# Interface edits in a nanobody against an MPN domain-containing protein

The target was an MPN domain-containing protein from Acidobacteriota, possibly a single domain of it. Its site comprised helical surfaces, a β-strand and a loop near the C-terminus.

Target sequence: MAADRRLIITGDVEHAIRAHGQETYPHECCGALVGKGDIVTTVVALPNTTEEGPRRRFLVRPSDYRQAERRATEMGGELLGFYHSHPDHPSRPSQYDLDHAWPTFAYIIVSVMNGAAADMTVWYLKNDRSSFEEGSLDHGENSHSDSAQTVHRQAGRG

Starting nanobody: QVQLVESGGGLVQAGGSLRLSCAASGFALSLFTMAWFRRAPGKEREFVAAIRPGSGRTFYTDSVKGRFTISRDHAKNTVSLQMNSLRPEDTAVYYCAALGMTVTSDEPEMYDYWGQGTRVTVSA

The predicted pose of the binder on its target:
Amino acid sequence: MAADRRLIITGDVEHAIRAHGQETYPHECCGALVGKGDIVTTVVALPNTTEEGPRRRFLVRPSDYRQAERRATEMGGELLGFYHSHPDHPSRPSQYDLDHAWPTFAYIIVSVMNGAAADMTVWYLKNDRSSFEEGSLDHGENSHSDSAQTVHRQAGRG
Amino acid sequence: QVQLVESGGGLVQAGGSLRLSCAASGFALSLFTMAWFRRAPGKEREFVAAIRPGSGRTFYTDSVKGRFTISRDHAKNTVSLQMNSLRPEDTAVYYCAALGMTVTSDEPEMYDYWGQGTRVTVSA
Repeated sequence: MAADRRLIITGDVEHAIRAHGQETYPHECCGALVGKGDIVTTVVALPNTTEEGPRRRFLVRPSDYRQAERRATEMGGELLGFYHSHPDHPSRPSQYDLDHAWPTFAYIIVSVMNGAAADMTVWYLKNDRSSFEEGSLDHGENSHSDSAQTVHRQAGRG
Repeated sequence: QVQLVESGGGLVQAGGSLRLSCAASGFALSLFTMAWFRRAPGKEREFVAAIRPGSGRTFYTDSVKGRFTISRDHAKNTVSLQMNSLRPEDTAVYYCAALGMTVTSDEPEMYDYWGQGTRVTVSA
């Protein structure tokens, strides 16, 4: 039974996450989820996506948070969470994921088996940080646009 | 560190063709919207074309539709702009730009990374 938390992703978002995981295989990829309410409409690159080492690990740094929040504000939306891939492993949170997560965010995990994106799941950290709870990941309608979507930088204000 | 390097500019007669290339390093193309902008002498930068990550959907300013084609090559981590039926008003410095979001924008200020530009001159 799905948890009482639900996250909706658009077809473009789902496709982007899967493509990113496949492109970076066998390394972990990561990014930020932006949208409104429980609907993710945009993926934002984290500054640290080139990461060191032979198998990069997902880590959200304070500067990554600030960049993602700034981008969300520029779009008139909110930072809803993050995603990362698990190359050759299930789409379930690891102990490392638990140690580095924040309670208010959704965490999408995509399994990438032998270079092919497979299961995709969403998780929420309990407020006491004791464990993750699996949410319901639903898919919204694909977006159609015949013109470029225009996004303006938001002017600073108090 | 992210770098974008354009190439392929030059002098061409009206009606001719050029193919611009943008070599990207320091990030994976699958999460970046890639775009071409241009700046004619005495003018501000204007949007030319973009390609979204994921879907690969493309966008063009009206004056280049049907003549220009943006494409990407994931294996080479490059983005190209094929320019056909060139006109003197296409004369400009062309810039490659990258936006770390799965959206498209025609505003230069939205783009995180920029190349140095490549000059295209179309003679009558």

Residues were numbered sequentially along each chain, without an antibody numbering scheme. All structures and binding effects were computed, not measured, and may be mistaken.

Initially, the binder's CDR1 lay against the target helix bearing H20 and E23, while CDR2 reached target D12 and D146. CDR3 paired with the target strand at V43 and A45 and also met target R71 and the C-terminal loop. Each step edited the running best binder.

## Step 1: L29F + R52P

L29 hydrogen-bonded through its backbone to target E23, and R52 formed a salt bridge with target D12. The prediction was that these edits would improve binding, and the variant became the running best.

F29 kept the backbone bond, and P52 rested against target A148. Binder S55 gained a hydrogen bond to target D12 and binder T104 bonded to the backbone of target Q149, although binder A28 lost its packing against target E23. The new bonds may have outweighed the lost salt bridge, but neither edit could be credited alone.

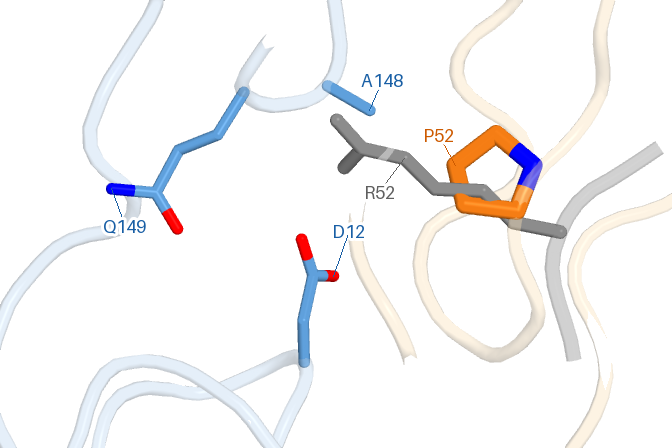
R52P with target D12, A148 and Q149, showing the old side chain in gray, the new in orange and target residues in blue. The close-ups each come from a single predicted structure, whose polar contacts are dashed; only those that persist from model to model count as bonds in the text.

## Step 2: F32Y

F32, in CDR1, lay against target A45. In this binder, F32Y did not appreciably alter predicted binding and was not kept. Y32 made the same contact, suggesting that the ring did the packing and the hydroxyl added little.

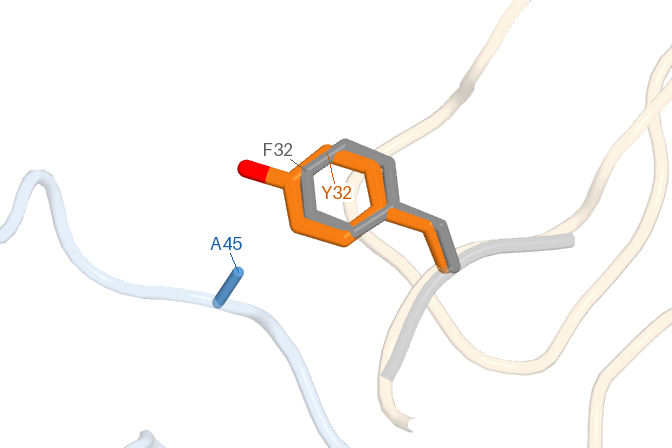
F32Y beside target A45.

## Step 3: L99F

L99, in CDR3, only grazed target R71. With L99F, the binder was predicted to hold the target far less firmly, and leucine stayed. No reliable bound structure emerged, and so faint an original contact did not explain the loss. Leucine may have helped shape the adjoining segment that paired with the target strand.

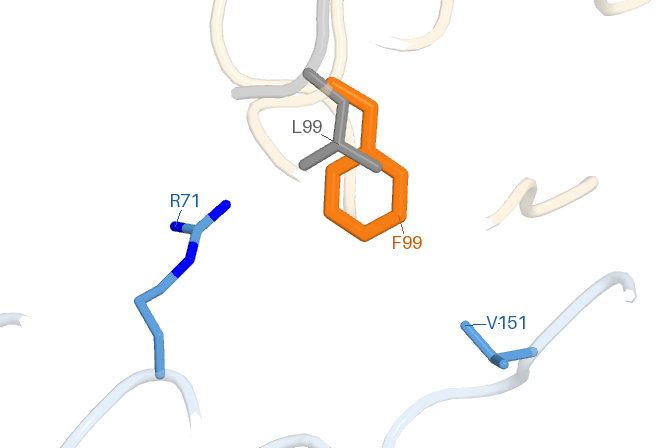
L99F near target R71 and V151.

## Step 4: S30H + T104N + E109W

S30, in CDR1, touched target A19 and hydrogen-bonded to target H20 and E23. In CDR3, T104 hydrogen-bonded to target Q149, T150 and V151, while E109 brushed target R153. Upon these edits, the complex was predicted to form less readily, and all were dropped.

The variant could not be placed with confidence. Histidine may have fitted poorly in serine's close-set polar position, though either CDR3 edit could also have been responsible.

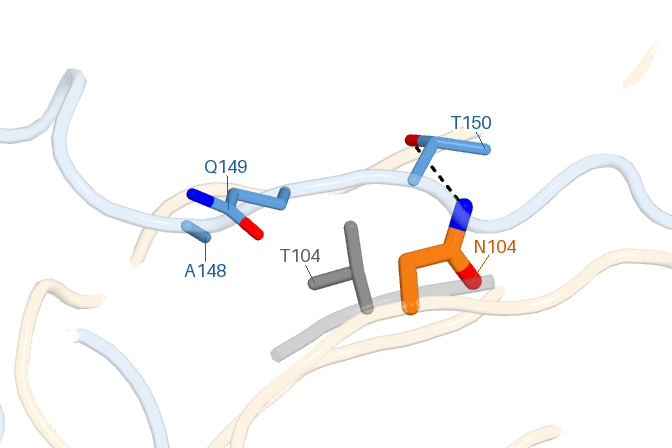
T104N with target A148, Q149 and T150.

## Step 5: F32R + R57N + L99R

F32 contacted target A45, R57 in CDR2 lay against target D146 and S147, and L99 grazed target R71. Once the edits were introduced, the modelled interaction weakened sharply, so the running best stood.

The bound geometry was uncertain. Arginine replaced two hydrophobic side chains, one near the positive target R71, so lost packing and repulsion were both plausible.

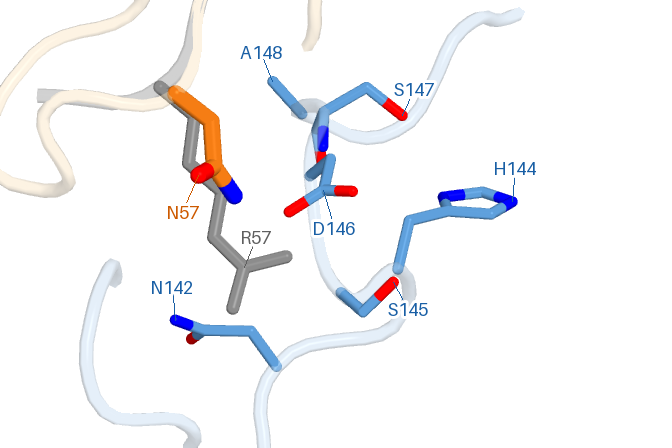
R57N overlaid on the earlier design's pose, with target residues including D146, S147 and A148.

## Step 6: S30Y + G54Y + E107Q

S30 hydrogen-bonded to target H20 and E23, and G54 in CDR2 lightly touched target D12 and H15. E107, in CDR3, contacted target H152 and bonded to the backbone of target R153. Binding of this variant was expected to fall far below that of the running best, and it was discarded.

No dependable pose was obtained. Tyrosines in place of very small residues may have crowded the target helix, although the edits were not separated.

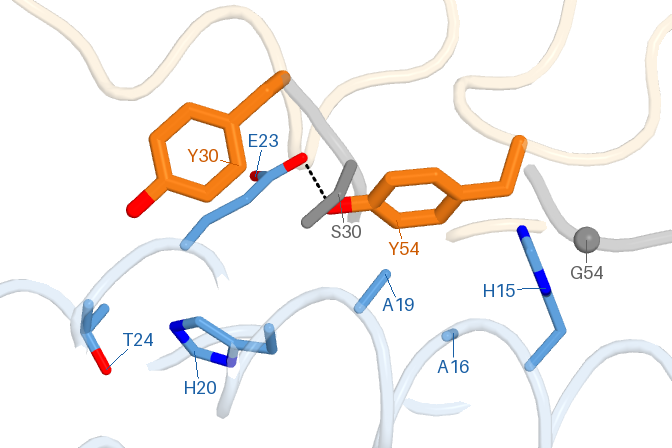
S30Y and G54Y with target residues including H15, A19, H20 and E23.

## Step 7: R57N + G100W

R57 lay against target D146 and S147, while G100 in CDR3 paired backbone to backbone with target A45. The computation indicated that these edits would severely compromise binding, and neither was kept.

The new contacts could not be established. A bulky indole replacing glycine could have pushed CDR3 off the target strand, though R57N may have contributed.

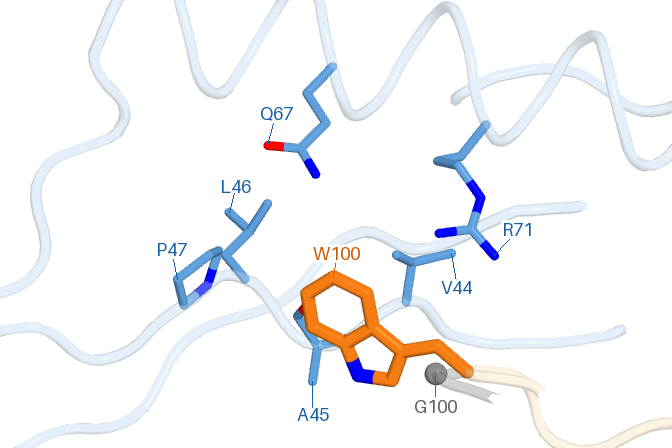
G100W with target residues including V44, A45, L46 and R71.

## Step 8: F27R + L99W + T104N

F27, in CDR1, made marginal contact with target E23, as L99 did with target R71. T104 hydrogen-bonded along the target's C-terminal loop. In this binder, the edits greatly reduced predicted binding and were dropped.

No trustworthy complex resulted. The loss echoed that of L99F, another aromatic replacement, but could not be assigned to one position.

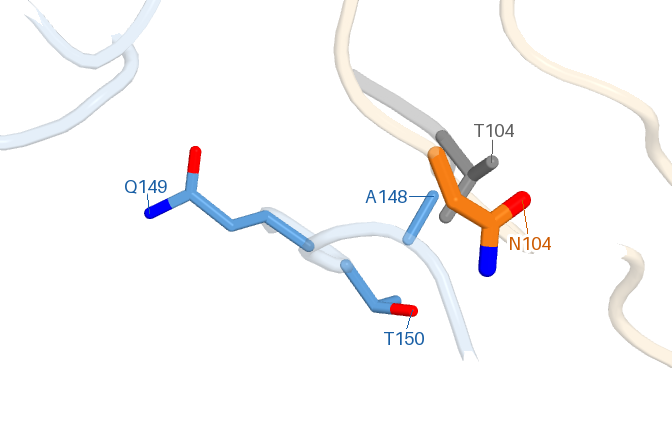
T104N overlaid on the earlier design's pose, with target A148, Q149 and T150.

## Step 9: F32Y + R57S

F32 rested on target A45, and R57 on target D146 and S147. With these edits, the binder was predicted to hold the target about as firmly, leaving the running best unchanged.

Y32 preserved its packing, whereas S57 only skimmed target H144 and S145. The long arginine side chain apparently contributed little.

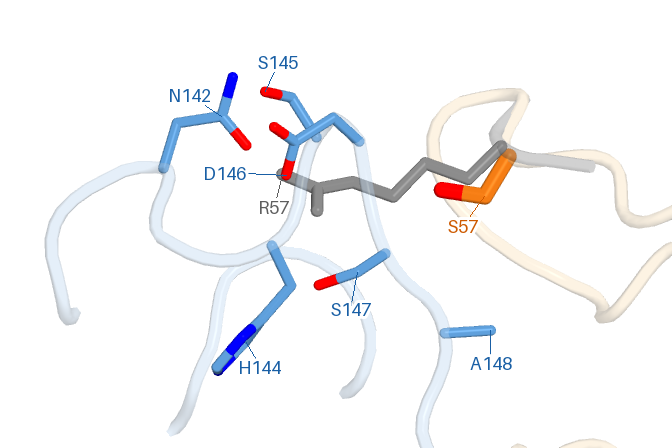
R57S with target residues including H144, S145, D146 and S147.

## Step 10: S30T + L99D

S30 sat against target A19 and bonded to target H20 and E23, while L99 brushed target R71. Upon these edits, the modelled complex formed far less readily, and both were rejected.

The binder's placement was unresolved. Threonine retained a hydroxyl but added a methyl group that may have crowded the helix. Aspartate, despite its charge complementing target R71, may have been a poor substitute for leucine's hydrophobic bulk.

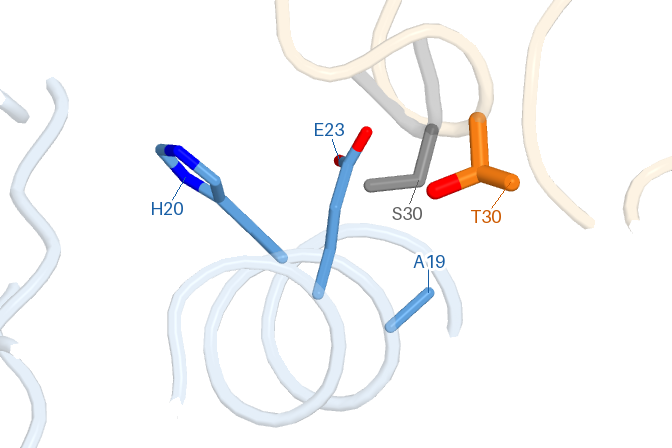
S30T overlaid on the earlier design's pose, with target A19, H20 and E23.

## Step 11: L31V

L31, in CDR1, contacted target H20, V43 and A45. Once L31V was introduced, the predicted interaction strengthened, and this variant became the running best.

V31 nestled against target A16 and H20, giving up the strand contacts, and binder M101 lost its packing against target T42. The shorter, β-branched side chain probably fitted the helix face better.

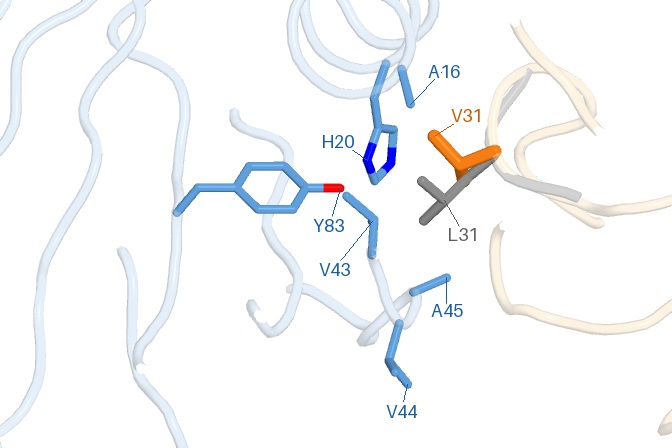
L31V with target residues including A16, H20, V43 and A45.

## Step 12: F32Y + R57S

In the V31 background, F32 still touched target A45, and R57 formed a salt bridge with target D146. Binding of the variant was expected to stay roughly level with the running best, and it was not adopted.

Y32 kept its contact, while S57 merely grazed target A148. The salt bridge seemed dispensable, perhaps because water competed for the charges.

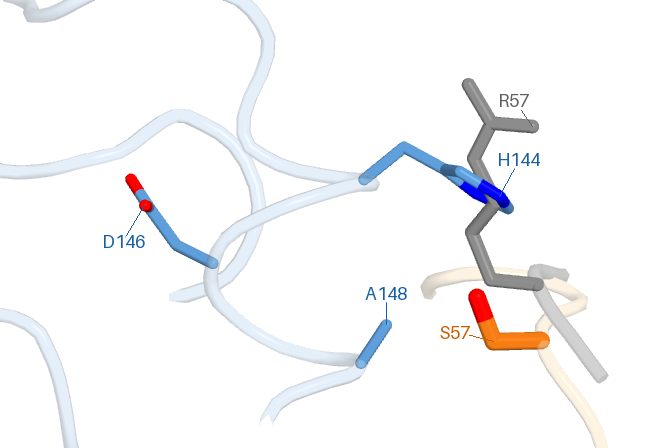
R57S with target H144, D146 and A148.

## Step 13: R57S

R57, paired with target D146, was next edited alone. The prediction was that binding would be essentially untouched, and arginine stayed. S57 hydrogen-bonded to target S147, which may have offset any small cost of losing the ion pair.

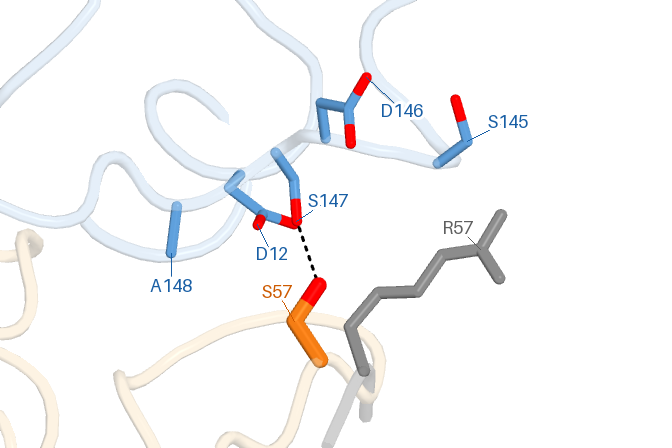
R57S with target residues including D146, S147 and A148.

## Step 14: D112L

D112, in CDR3, formed a salt bridge with target R71. In this binder, D112L sharply reduced computed binding and was discarded.

No reliable pose was found. Leucine offered the arginine neither a countercharge nor a side-chain hydrogen-bond acceptor, suggesting that this salt bridge mattered far more than the one at binder position 57.

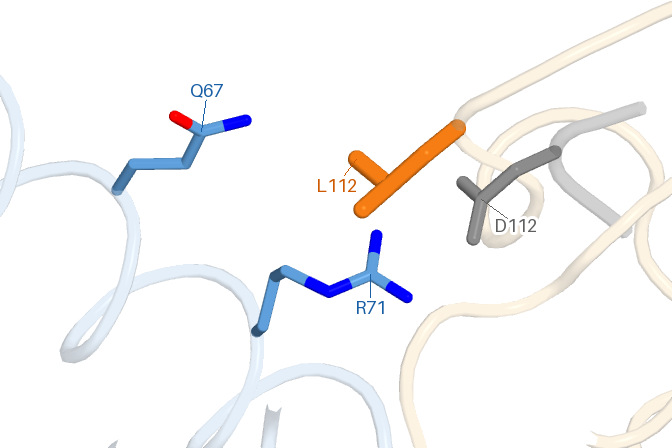
D112L with target Q67 and R71.

## Step 15: S30D + L99Q + D112Y

S30 hydrogen-bonded to target E23, L99 lightly touched target R71, and D112 paired with that same arginine. With these edits, the binder was predicted to hold the target much less firmly, and none was retained.

The bound arrangement was uncertain. D30 may have been repelled by target E23 and Y112 could not form the salt bridge, but each edit's share was unknown.

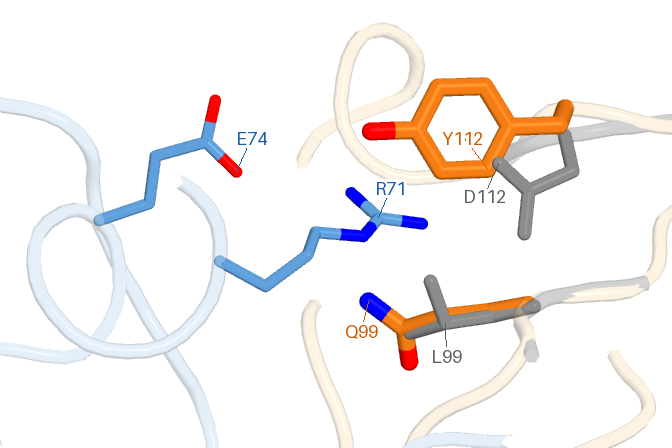
D112Y and L99Q overlaid on the earlier design's pose, with target R71 and E74.

## Step 16: T33S + P52E + R57S

T33, in CDR1, had no consistent target contact. P52 rested on target A148, and R57 paired with target D146. Upon these edits, the complex was predicted to form more readily, and all three entered the running best.

S33 likewise lacked a consistent contact, S57 brushed target H144, and E52 lay near the like-charged target D12. Binder F59 gained packing against target Q149, while binder V103 lost its packing there and binder T104 its backbone pairing. These contacts did not explain the gain, and R57S alone had been neutral.

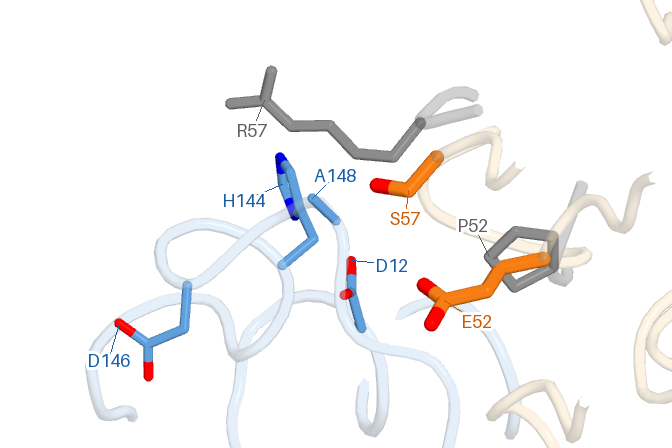
R57S and P52E with target D12, H144, D146 and A148.

## Step 17: S55G

S55, in CDR2, lay against target H144. Once S55G was introduced, the modelled interaction persisted essentially unaltered, and serine was retained. G55 made no lasting target contact, implying that this packing was worth little.

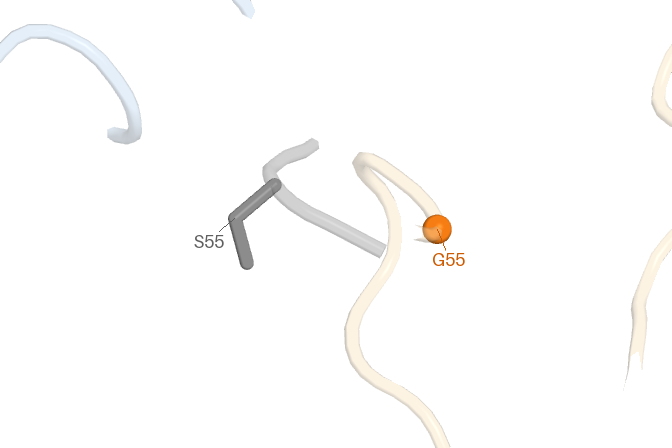
S55G, with the old binder overlaid on the new pose and no target residue near enough to draw.

## Step 18: A28Q + M101I

A28, in CDR1, skimmed target H20 and E23, while M101 in CDR3 sat among target V44, R71 and M75. Binding of this variant was expected to decrease greatly relative to the running best, and it was dropped.

Its contacts could not be assigned reliably. Branched isoleucine may have lacked methionine's reach and flexibility, although an effect of A28Q was not excluded.

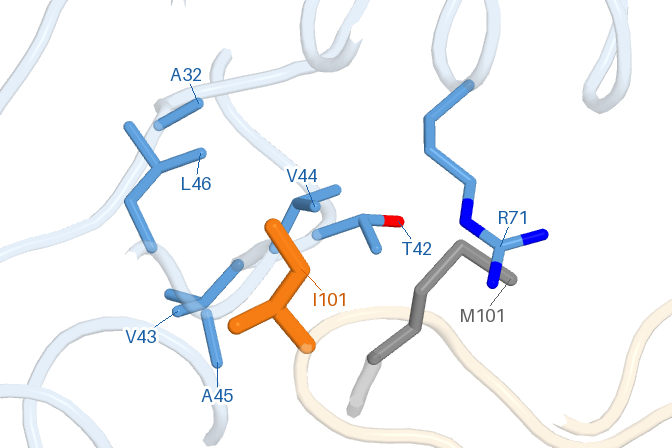
M101I overlaid on the earlier design's pose, with target residues including V43, V44, A45 and R71.

## The final design

The best design overall came from step 16 and carried L29F + L31V + T33S + R52E + R57S relative to the start. Its predicted binding was far better than the starting nanobody's, with moderate confidence in the modelled interface.

Final nanobody: QVQLVESGGGLVQAGGSLRLSCAASGFAFSVFSMAWFRRAPGKEREFVAAIEPGSGSTFYTDSVKGRFTISRDHAKNTVSLQMNSLRPEDTAVYYCAALGMTVTSDEPEMYDYWGQGTRVTVSA

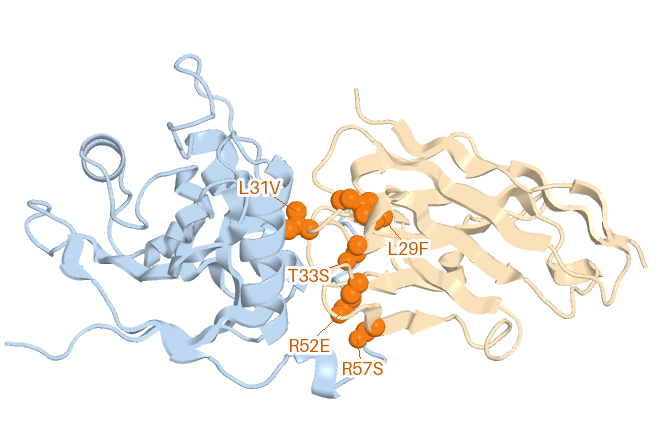
The whole final complex, with the target in pale blue, the binder in pale orange and side chains that differ from the start as orange spheres.

## What the predictions favored

The predictions favored a CDR3 paired with the target strand, with binder G100 bonded to target A45 and binder T102 to target V43. They also favored a flexible, hydrophobic M101 against target V44 and M75, and an acidic D112 opposite target R71. Binder L99 was best retained despite its slight contact, since every variant replacing it fared far worse.

In CDR1, the preferred arrangement was a small, hydrogen-bonding S30 at target E23, a compact valine at position 31 against target A16 and H20, and phenylalanine or tyrosine at position 32 on target A45. CDR2 was more tolerant at positions 52, 55 and 57, and neither of its original salt bridges appeared necessary.

The clearest things to avoid were an aromatic ring at binder position 99 and loss of the acid at 112. Replacing binder S30, G100, M101 or T104 also accompanied weaker predicted binding, though only combined edits supplied that evidence.